Mutations in an antibody Fv modelled against heat shock protein 15

The starting design was an antibody Fv that sat with both chains against heat shock protein 15 from Coprothermobacter, or possibly one domain of it. All structures and binding effects were computed, not measured.

Target sequence: MRLDKFLKESGIIKRRTLAQRIIQAGYVKINGKLAKQSDPVKVDDMIEVDTPVAYTRYVVINVERPSKAELQERIKKTDDFS

Starting design: VH: EVQLQESGAELMKPGASVKISCKATGYNFKSSVMEWIKQRPGHSLEWIGEIFPFPGQTYYNEKVKGKVTFTADASSNTAYMQLSSLTSEDSAVYYCARKTTGLQYWGQGTTLTVSS VL: DIELTQSPATLSVTPGDSVSLSCRASQSVLQVLHWYQQKSHESPRLLIKYASILASGIPSRFSGSGSGTDFTLSINSVETEDFGVYFCQQSLYSPSTFGGGTKLDIK

Modelled complex:
């Protein structure tokens, strides 16, 4: 699944166009490397969203289109509280 | 308050190994990233790499390939950096820093001196 | 690796002077460039994040500007506590890299 679509469908970013802008601004890394909108997202990938106001981090646990009951299992947030 | 306390200064012989510690308090250690930074006397800062204490993933600057190993102990909120096969070029101050938007929080630095 | 070239290497000024320090990247780092101050025997202190955003607790006489490859740190009316070494850092590309530093000295 494309990164921009994954960020929207996982609920990390509300809108796909906002996800695209955040990626283009250099705020998103996959496995420590600067990410592109079309980058494939795989299980066990580490996604970092590093912006001027917040730093958050996620481990990908599911990239398939689950039922509503499975949506909450798509990522595991490793939250940075500062 | 966030605090990073590094282990004390080390005086080592060439060829030895050393393990520098960084104890973290005041934030969720397991879910945060720890970066390591080297500064030789009179030189700039050099990014060595980082560790994600969960799930334990590490990334290293290619320049230190085979020299450096990061570990973390979530039960003691402590990150470790081991340097092997020490040479005089490893003499430097080593900082741990918590990854934030910019590096806001730094350890006090650990001075490593390698001399024959 | 992204090279960051800081100029000048040393800048000697009198308290009250206004100064500008340059940082140039070998390729675009967008706005993902940070500035640090390091005084003798101390850890670096974050001054500016993302080229232009003042870090918490930093006096307003510090400001940053630029994007892409050219960045400037400005100090309006230098104070005696401002003397030290200033480093820029890009964190867009791995490995993260630092400039060589600008030493701000009293004249």
């Amino acid at each position: 699944m494309r990164l921009d679509k994954f960020l929207k469908e996982s609920g990390i970013i509300k809108r796909r166009t906002l996800a695209q802008r955040i990626i283009q601004a250099g705020y998103v890394k996959i496995n420590g490397k600067l990410a592109k909108q079309s980058d494939p997202v795989k299980v066990d990938d580490m996604i970092e969203v590093d912006t001027p106001v917040a730093y958050t981090r996620y481990v990908v646990i599911n990239v398939e289109r689950p039922s509503k009951a499975e949506l909450q299992e798509r990522i595991k947030k490793t939250d940075d509280f500062s | 308050e966030v605090q990073l306390q590094e282990s004390g200064a080390e005086l080592m012989k060439p060829g030895a190994s050393v393990k520098i510690s960084c104890k973290a308090t005041g934030y969720n250690f397991k879910s945060s990233v720890m970066e390591w930074i080297k500064q030789r006397p009179g030189h700039s800062l050099e990014w060595i790499g980082e560790i994600f204490p969960f799930p334990g993933q590490t990334y290293y600057n290619e320049k230190v390939k085979g020299k450096v190993t990061f570990t973390a102990d979530a039960s003691s909120n402590t990150a470790y950096m081991q340097l092997s096969s020490l040479t005089s070029e490893d003499s430097a101050v080593y900082y741990c820093a918590r990854k934030t938007t910019g590096l806001q929080y730094w350890g006090q630095g650990t001075t490593l001196t390698v001399s024959s | 690796d992204i090279e960051l070239t800081q100029s000048p290497a040393t800048l000697s000024v009198t308290p009250g002077d206004s100064v500008s320090l340059s940082c140039r990247a070998s390729q675009s780092v967008l706005q993902v460039l940070h500035w640090y101050q390091q005084k003798s025997h101390e850890s670096p202190r974050l001054l500016i994040k993302y080229a232009s955003i003042l870090a918490s607790g930093i006096p307003s006489r510090f400001s940053g500007s630029g994007s892409g490859t050219d960045f400037t740190l400005s100090i309006n009316s230098v104070e005696t506590e401002d003397f030290g070494v200033y480093f820029c850092q890009q964190s867009l590309y791995s490995p993260s890299t630092f400039g060589g530093g600008t030493k701000l000295d009293i004249k």

With each chain numbered sequentially, the heavy chain lay across target strand residues M46, E48, Y55 and R57, and heavy-chain K99 formed a salt bridge with target E48. The light chain covered target A25, G26, Y27 and L34. Loops from both chains met around target T51 and P52. Each trial was built on the best design so far and compared with it, and only improvements were carried forward.

In trial 1, heavy-chain S31→T and F54→M with light-chain Y50→I were predicted to underperform the starting design by a wide margin. Heavy-chain S31 and F54 had hydrogen-bonded to target R57 through their backbones, while light-chain Y50 had packed against target Y27, D50, T51 and P52 and hydrogen-bonded to D50. The variant could not be placed reliably. Isoleucine lacks tyrosine's ring and hydroxyl, a plausible cost, although no mutation was isolated.

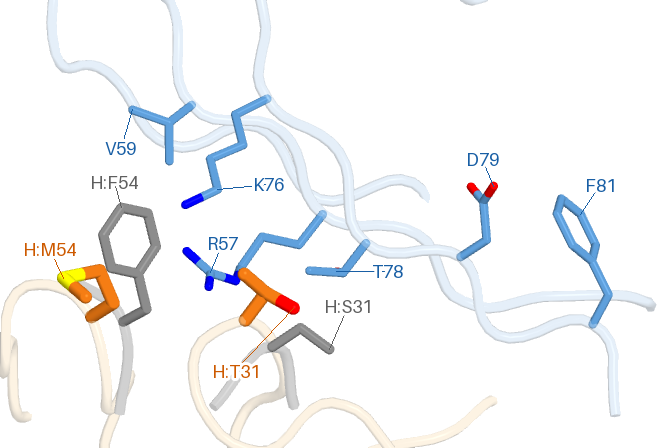
Heavy-chain S31→T and F54→M near target R57, K76 and T78, with old side chains gray, new ones orange and target residues blue. Dashes in these pictures mark polar contacts in a single prediction; the discussion ignores those that don't recur across predictions.

In trial 2, heavy-chain P55→N and Q104→A were a major setback for predicted binding. P55, in CDR-H2, had rested on target M46, and Q104, in CDR-H3, had made no lasting contact. No dependable pose emerged, and these sparse contacts did not explain the loss.

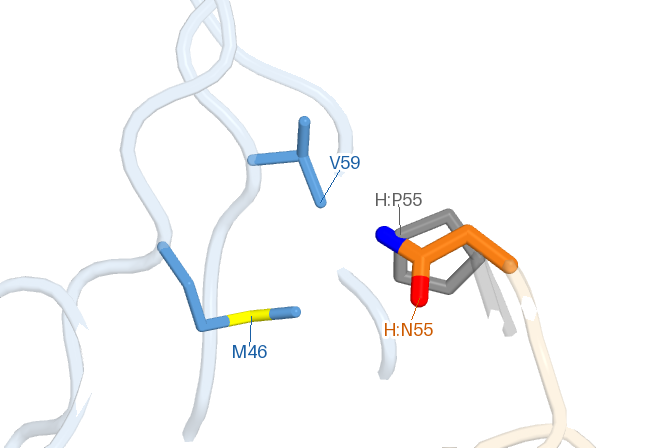
Heavy-chain P55→N, overlaid on the earlier pose, near target M46 and V59.

In trial 3, heavy-chain S32→G, F52→E and K99→W probably lowered affinity sharply, according to the model. S32 had only grazed the target, but F52 had packed against target M46, E48 and R57, and K99 had paired with E48. The binding mode became uncertain. Removing a positive charge and adding a negative one beside this target glutamate may have been unfavorable.

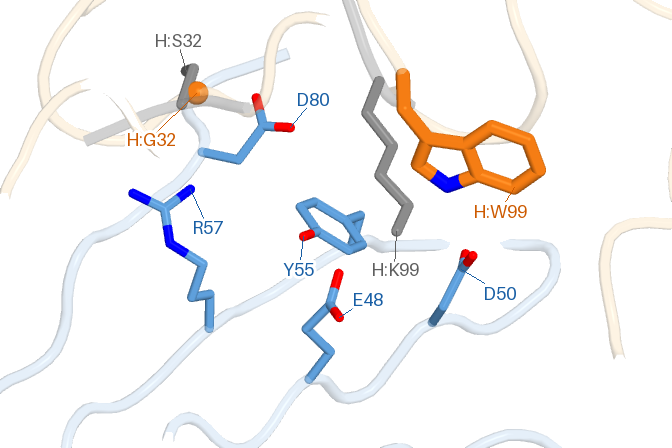
Heavy-chain K99→W and S32→G, overlaid on the earlier pose, near target E48, Y55 and R57.

In trial 4, heavy-chain S32→D, F52→E and R98→V left the predicted hold on the target much looser, with no trustworthy pose. R98 had lacked a steady target contact. The K99 side chain was retained this time, so the repeated replacement of the F52 ring with an acid near target E48 was a reasonable, though unproven, suspect.

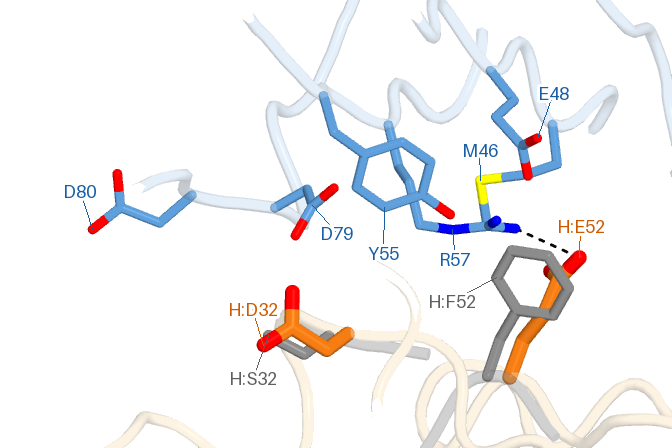
Heavy-chain F52→E and S32→D near target M46, E48 and R57.

In trial 5, the modelled interface after heavy-chain S32→K and V33→W with light-chain K49→W was plausibly far less stable. Heavy-chain V33 had packed on target Y55 and R57, and light-chain K49, a framework residue, had hydrogen-bonded to the target P52 backbone. The complex was poorly defined, perhaps because bulky tryptophans did not fit these sites.

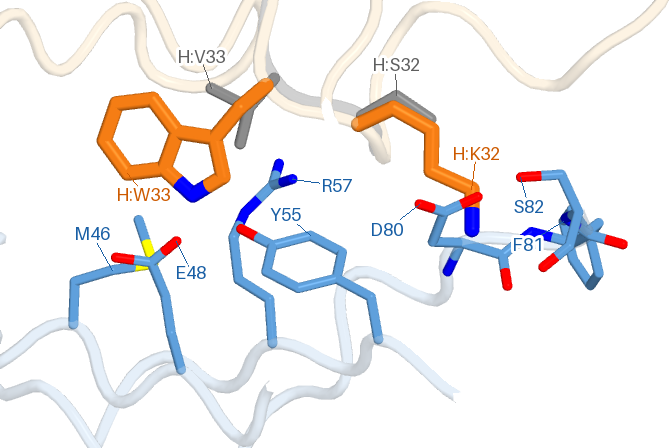
Heavy-chain V33→W and S32→K, overlaid on the earlier pose, near target Y55 and R57.

In trial 6, the variant with heavy-chain Y59→R and light-chain L30→I showed decreased predicted affinity. Heavy-chain Y59 had lain against the target loop at N31 and G32, and light-chain L30 against helical target A25. With no reliable pose, the effects of a flexible, charged arginine and of isoleucine's different branching could not be separated.

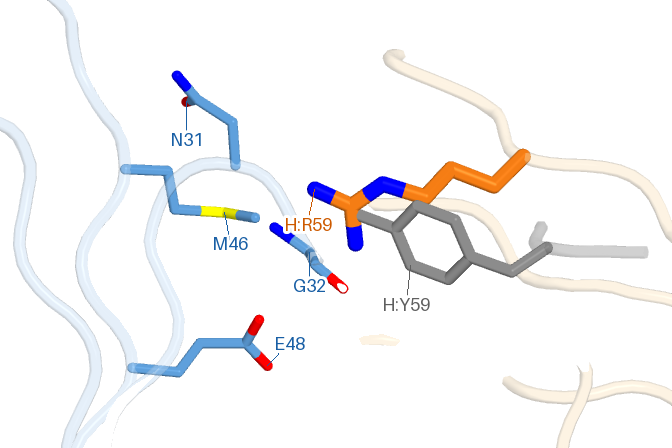
Heavy-chain Y59→R near target N31 and G32.

In trial 7, heavy-chain K99→L and T101→L were predicted to perform far below the best design so far. In CDR-H3, K99 had supplied the salt bridge to target E48, and T101 had packed on target T51, P52 and A54. The variant found no convincing position. Leucine offers neither charge nor hydroxyl, which probably suited this partly acidic surface poorly.

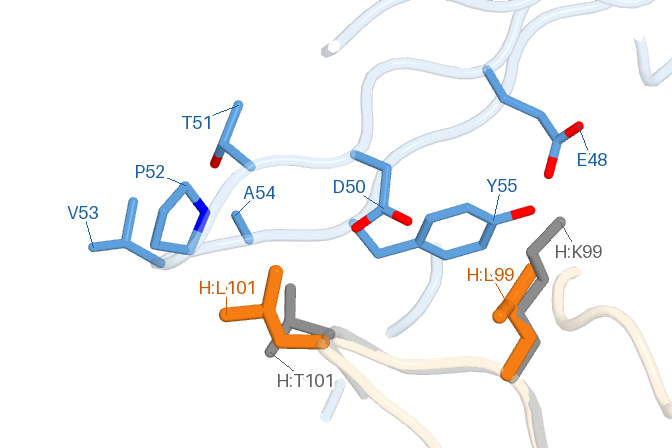
Heavy-chain T101→L and K99→L, overlaid on the earlier pose, near target E48, D50 and T51.

In trial 8, heavy-chain K30→E and Y59→W with light-chain K49→R were a severe setback for computed binding. Heavy-chain K30 had only brushed target R57. The other mutations enlarged side chains that had met target N31 and G32 and the target P52 backbone, respectively. Crowding was possible, but the pose was too uncertain to show it.

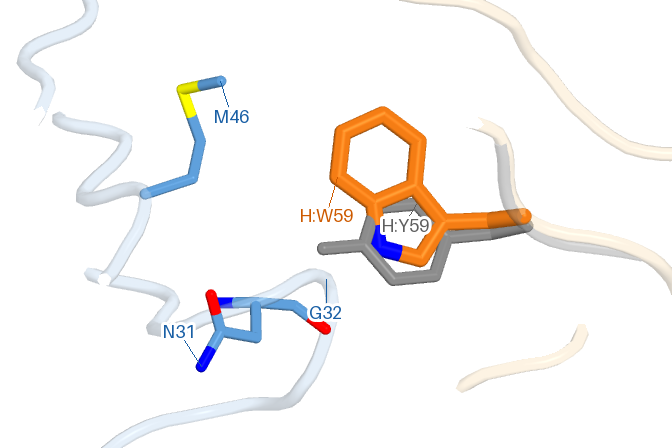
Heavy-chain Y59→W, overlaid on the earlier pose, near target N31 and G32.

In trial 9, light-chain S91→T probably left affinity about unchanged in the model. This CDR-L3 position hydrogen-bonded to target K29 through its backbone both before and after, which likely explained its tolerance of an added methyl group. Heavy-chain T101 gained hydrogen bonds to target D50 and the T51 backbone but lost its packing on A54. The starting design remained the best design so far.

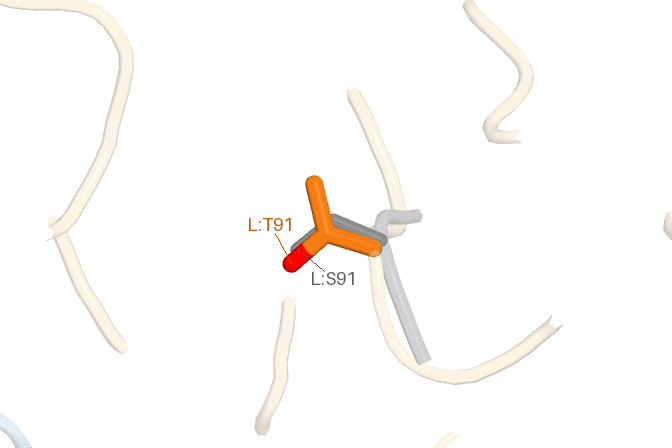
Light-chain S91→T, with no target residue close enough to be drawn.

In trial 10, heavy-chain R98→K loosened the predicted hold on the target and left the pose in doubt. The charge was conserved and R98 had made no steady target contact, so contacts gave no explanation. Arginine at the base of CDR-H3 often supports the loop's shape, and lysine may have done so less well.

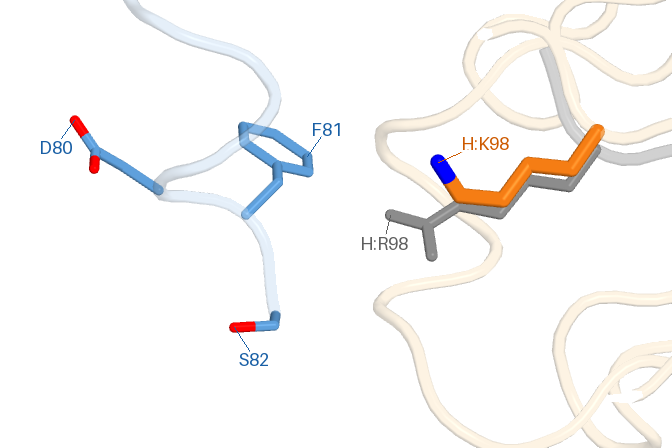
Heavy-chain R98→K near target D80, F81 and S82.

In trial 11, the modelled interface after heavy-chain T58→A and T101→S with light-chain S91→T was plausibly more stable. Heavy-chain S101 hydrogen-bonded to target D50 and the T51 backbone, and kept only P52 from threonine's packing partners. A small hydroxyl seemed to suit this site, although threonine had made the same bonds in trial 9. Heavy-chain position 58 stayed out of contact, and light-chain T91 kept the bond to target K29. Elsewhere, the heavy-chain K30 backbone bonded to target R57, and heavy-chain F54 packed on target V59. No single mutation could be credited, and all three were carried forward.

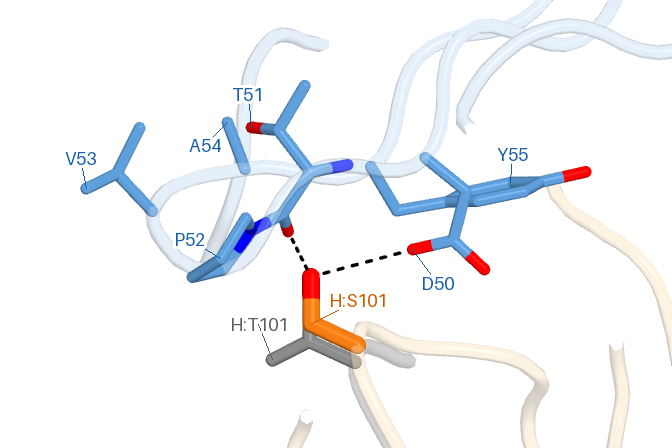
Heavy-chain T101→S near target D50, T51 and P52.

In trial 12, the variant with heavy-chain F54→I and P55→N showed increased predicted affinity. F54 had bonded to target R57 and packed on V59, whereas I54 only skimmed target M46, V59 and T78. N55 made lighter contact with target M46 than proline had. Heavy-chain V33 shifted from target Y55 to R57, and heavy-chain K30 and Y59 lost hydrogen bonds. These thinner contacts did not explain the gain. P55→N had fared badly in trial 2, so its effect may have depended on the accompanying residues. Both mutations were kept.

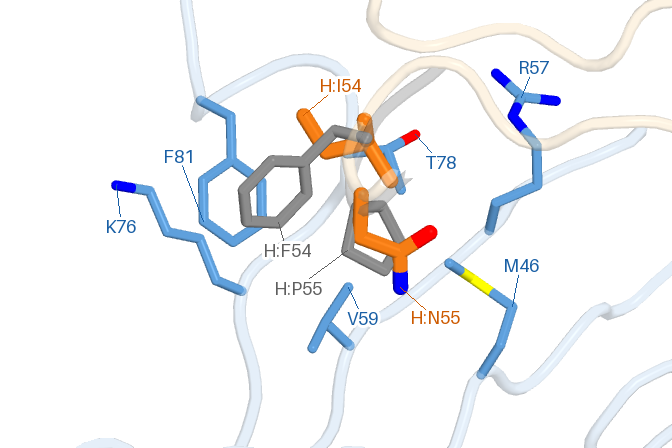
Heavy-chain F54→I and P55→N near target M46, R57 and V59.

In trial 13, light-chain L30→K, Y50→R and Y93→I were predicted to fall far short of the best design so far. The original residues had covered target A25, the patch around Y27 and D50, and L34, respectively. No credible pose remained. Arginine could in principle pair with target D50, but any such benefit was apparently outweighed, perhaps by lost nonpolar and aromatic packing.

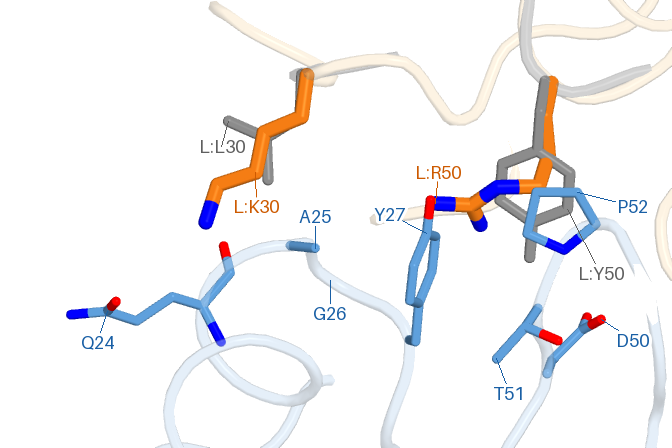
Light-chain Y50→R and L30→K, overlaid on the earlier pose, near target A25, Y27 and D50.

In trial 14, light-chain I53→V was an improvement for predicted binding and was carried forward. Both side chains made only glancing contact with target P52 from CDR-L2, and heavy-chain V33 lost its packing on target R57. The benefit belonged to this one mutation, but the contacts did not account for it.

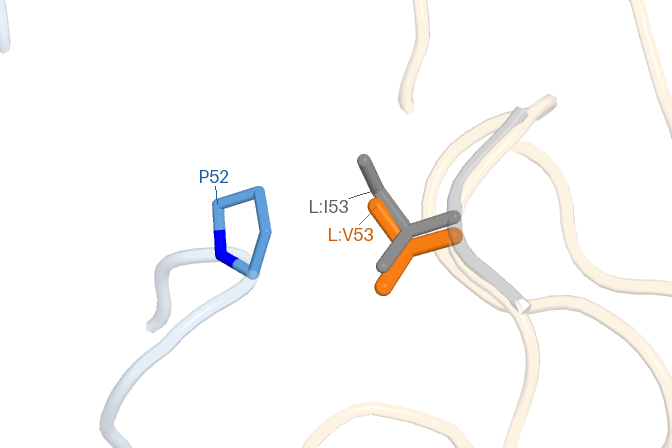
Light-chain I53→V beside target P52.

In trial 15, heavy-chain S31→F, N55→S and S101→F probably reduced affinity greatly, by the model's estimate. S31 had hydrogen-bonded to target R57, T78 and D79, S101 had bonded to target D50 and T51, and N55 had scarcely reached target M46. The variant had no settled pose. Phenylalanine was plausibly too large and nonpolar for one or both serine sites.

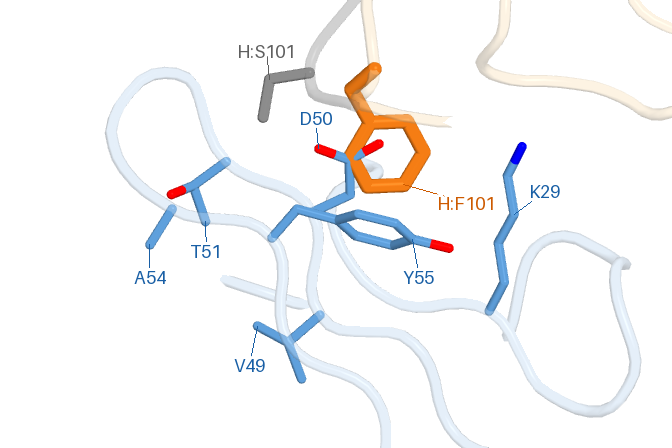
Heavy-chain S101→F, overlaid on the earlier pose, near target D50, T51 and Y55.

In trial 16, light-chain Y50→S left the predicted hold on the target far looser, without a reliable pose. Serine kept a hydroxyl but was presumably too short to reproduce tyrosine's bonds to target D50 or its packing from Y27 to P52. This isolated change suggested that losing the same tyrosine had contributed in trials 1 and 13.

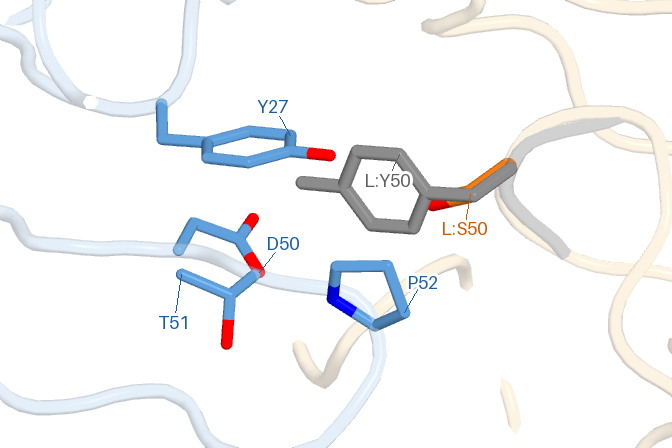
Light-chain Y50→S, overlaid on the earlier pose, near target Y27, D50, T51 and P52.

In trial 17, the modelled interface after heavy-chain Y59→H and Q104→A with light-chain Q31→E was plausibly more stable. Heavy-chain H59 kept tyrosine's packing on target N31 and added a hydrogen bond to its backbone, so a compact polar ring may have suited this loop. Heavy-chain position 104 remained out of contact, while light-chain E31 gave up glutamine's bonds to target A25 and Y27. All three mutations were retained, their individual contributions unresolved.

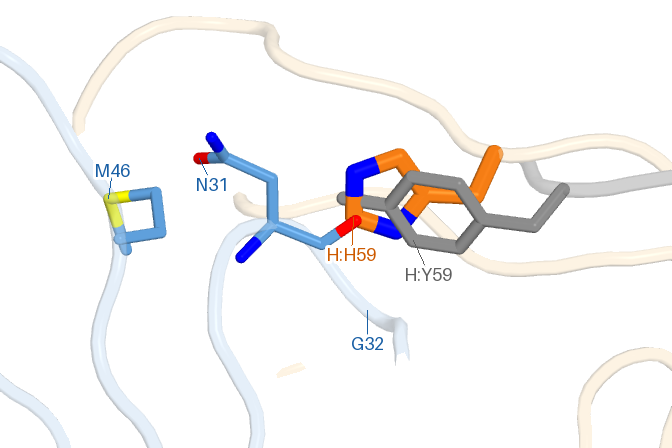
Heavy-chain Y59→H near target N31 and G32.

This variant was the best overall, with a confidently modelled interface and far better predicted binding than the start. It carried heavy-chain F54→I, P55→N, T58→A, Y59→H, T101→S and Q104→A, and light-chain Q31→E, I53→V and S91→T. Its contacts also included heavy-chain I54 and Q57 on target M46, and heavy-chain Y105 and light-chain S56 on the target's C-terminal residues.

Final design: VH: EVQLQESGAELMKPGASVKISCKATGYNFKSSVMEWIKQRPGHSLEWIGEIFPINGQAHYNEKVKGKVTFTADASSNTAYMQLSSLTSEDSAVYYCARKTSGLAYWGQGTTLTVSS VL: DIELTQSPATLSVTPGDSVSLSCRASQSVLEVLHWYQQKSHESPRLLIKYASVLASGIPSRFSGSGSGTDFTLSINSVETEDFGVYFCQQTLYSPSTFGGGTKLDIK

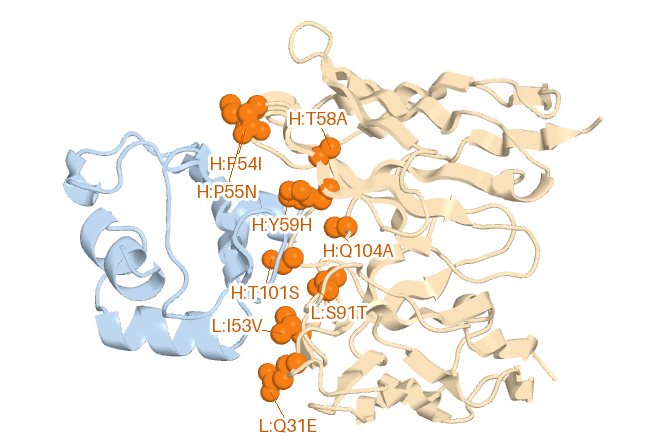
The whole final complex, with the target pale blue, the binder pale orange and side chains that differ from the start as orange spheres.

Overall, the predictions favored tyrosine at light-chain 50, against target Y27 and D50 to P52. Single mutations also supported arginine at heavy-chain 98 and valine at light-chain 53, though neither made a firm target contact. On the weaker evidence of combined mutations, they favored lysine at heavy-chain 99 for target E48, phenylalanine at heavy-chain 52 for target M46 and E48, a small hydroxyl at heavy-chain 101 for target D50 and T51, and histidine at heavy-chain 59 for target N31. Light-chain L30, L92 and Y93 provided nonpolar cover for target A25, G26 and L34. The predictions argued against replacing light-chain Y50 and, less directly, against an acid at heavy-chain 52, an uncharged residue at heavy-chain 99, and bulky side chains at heavy-chain 31, 33 and 101 or light-chain 49.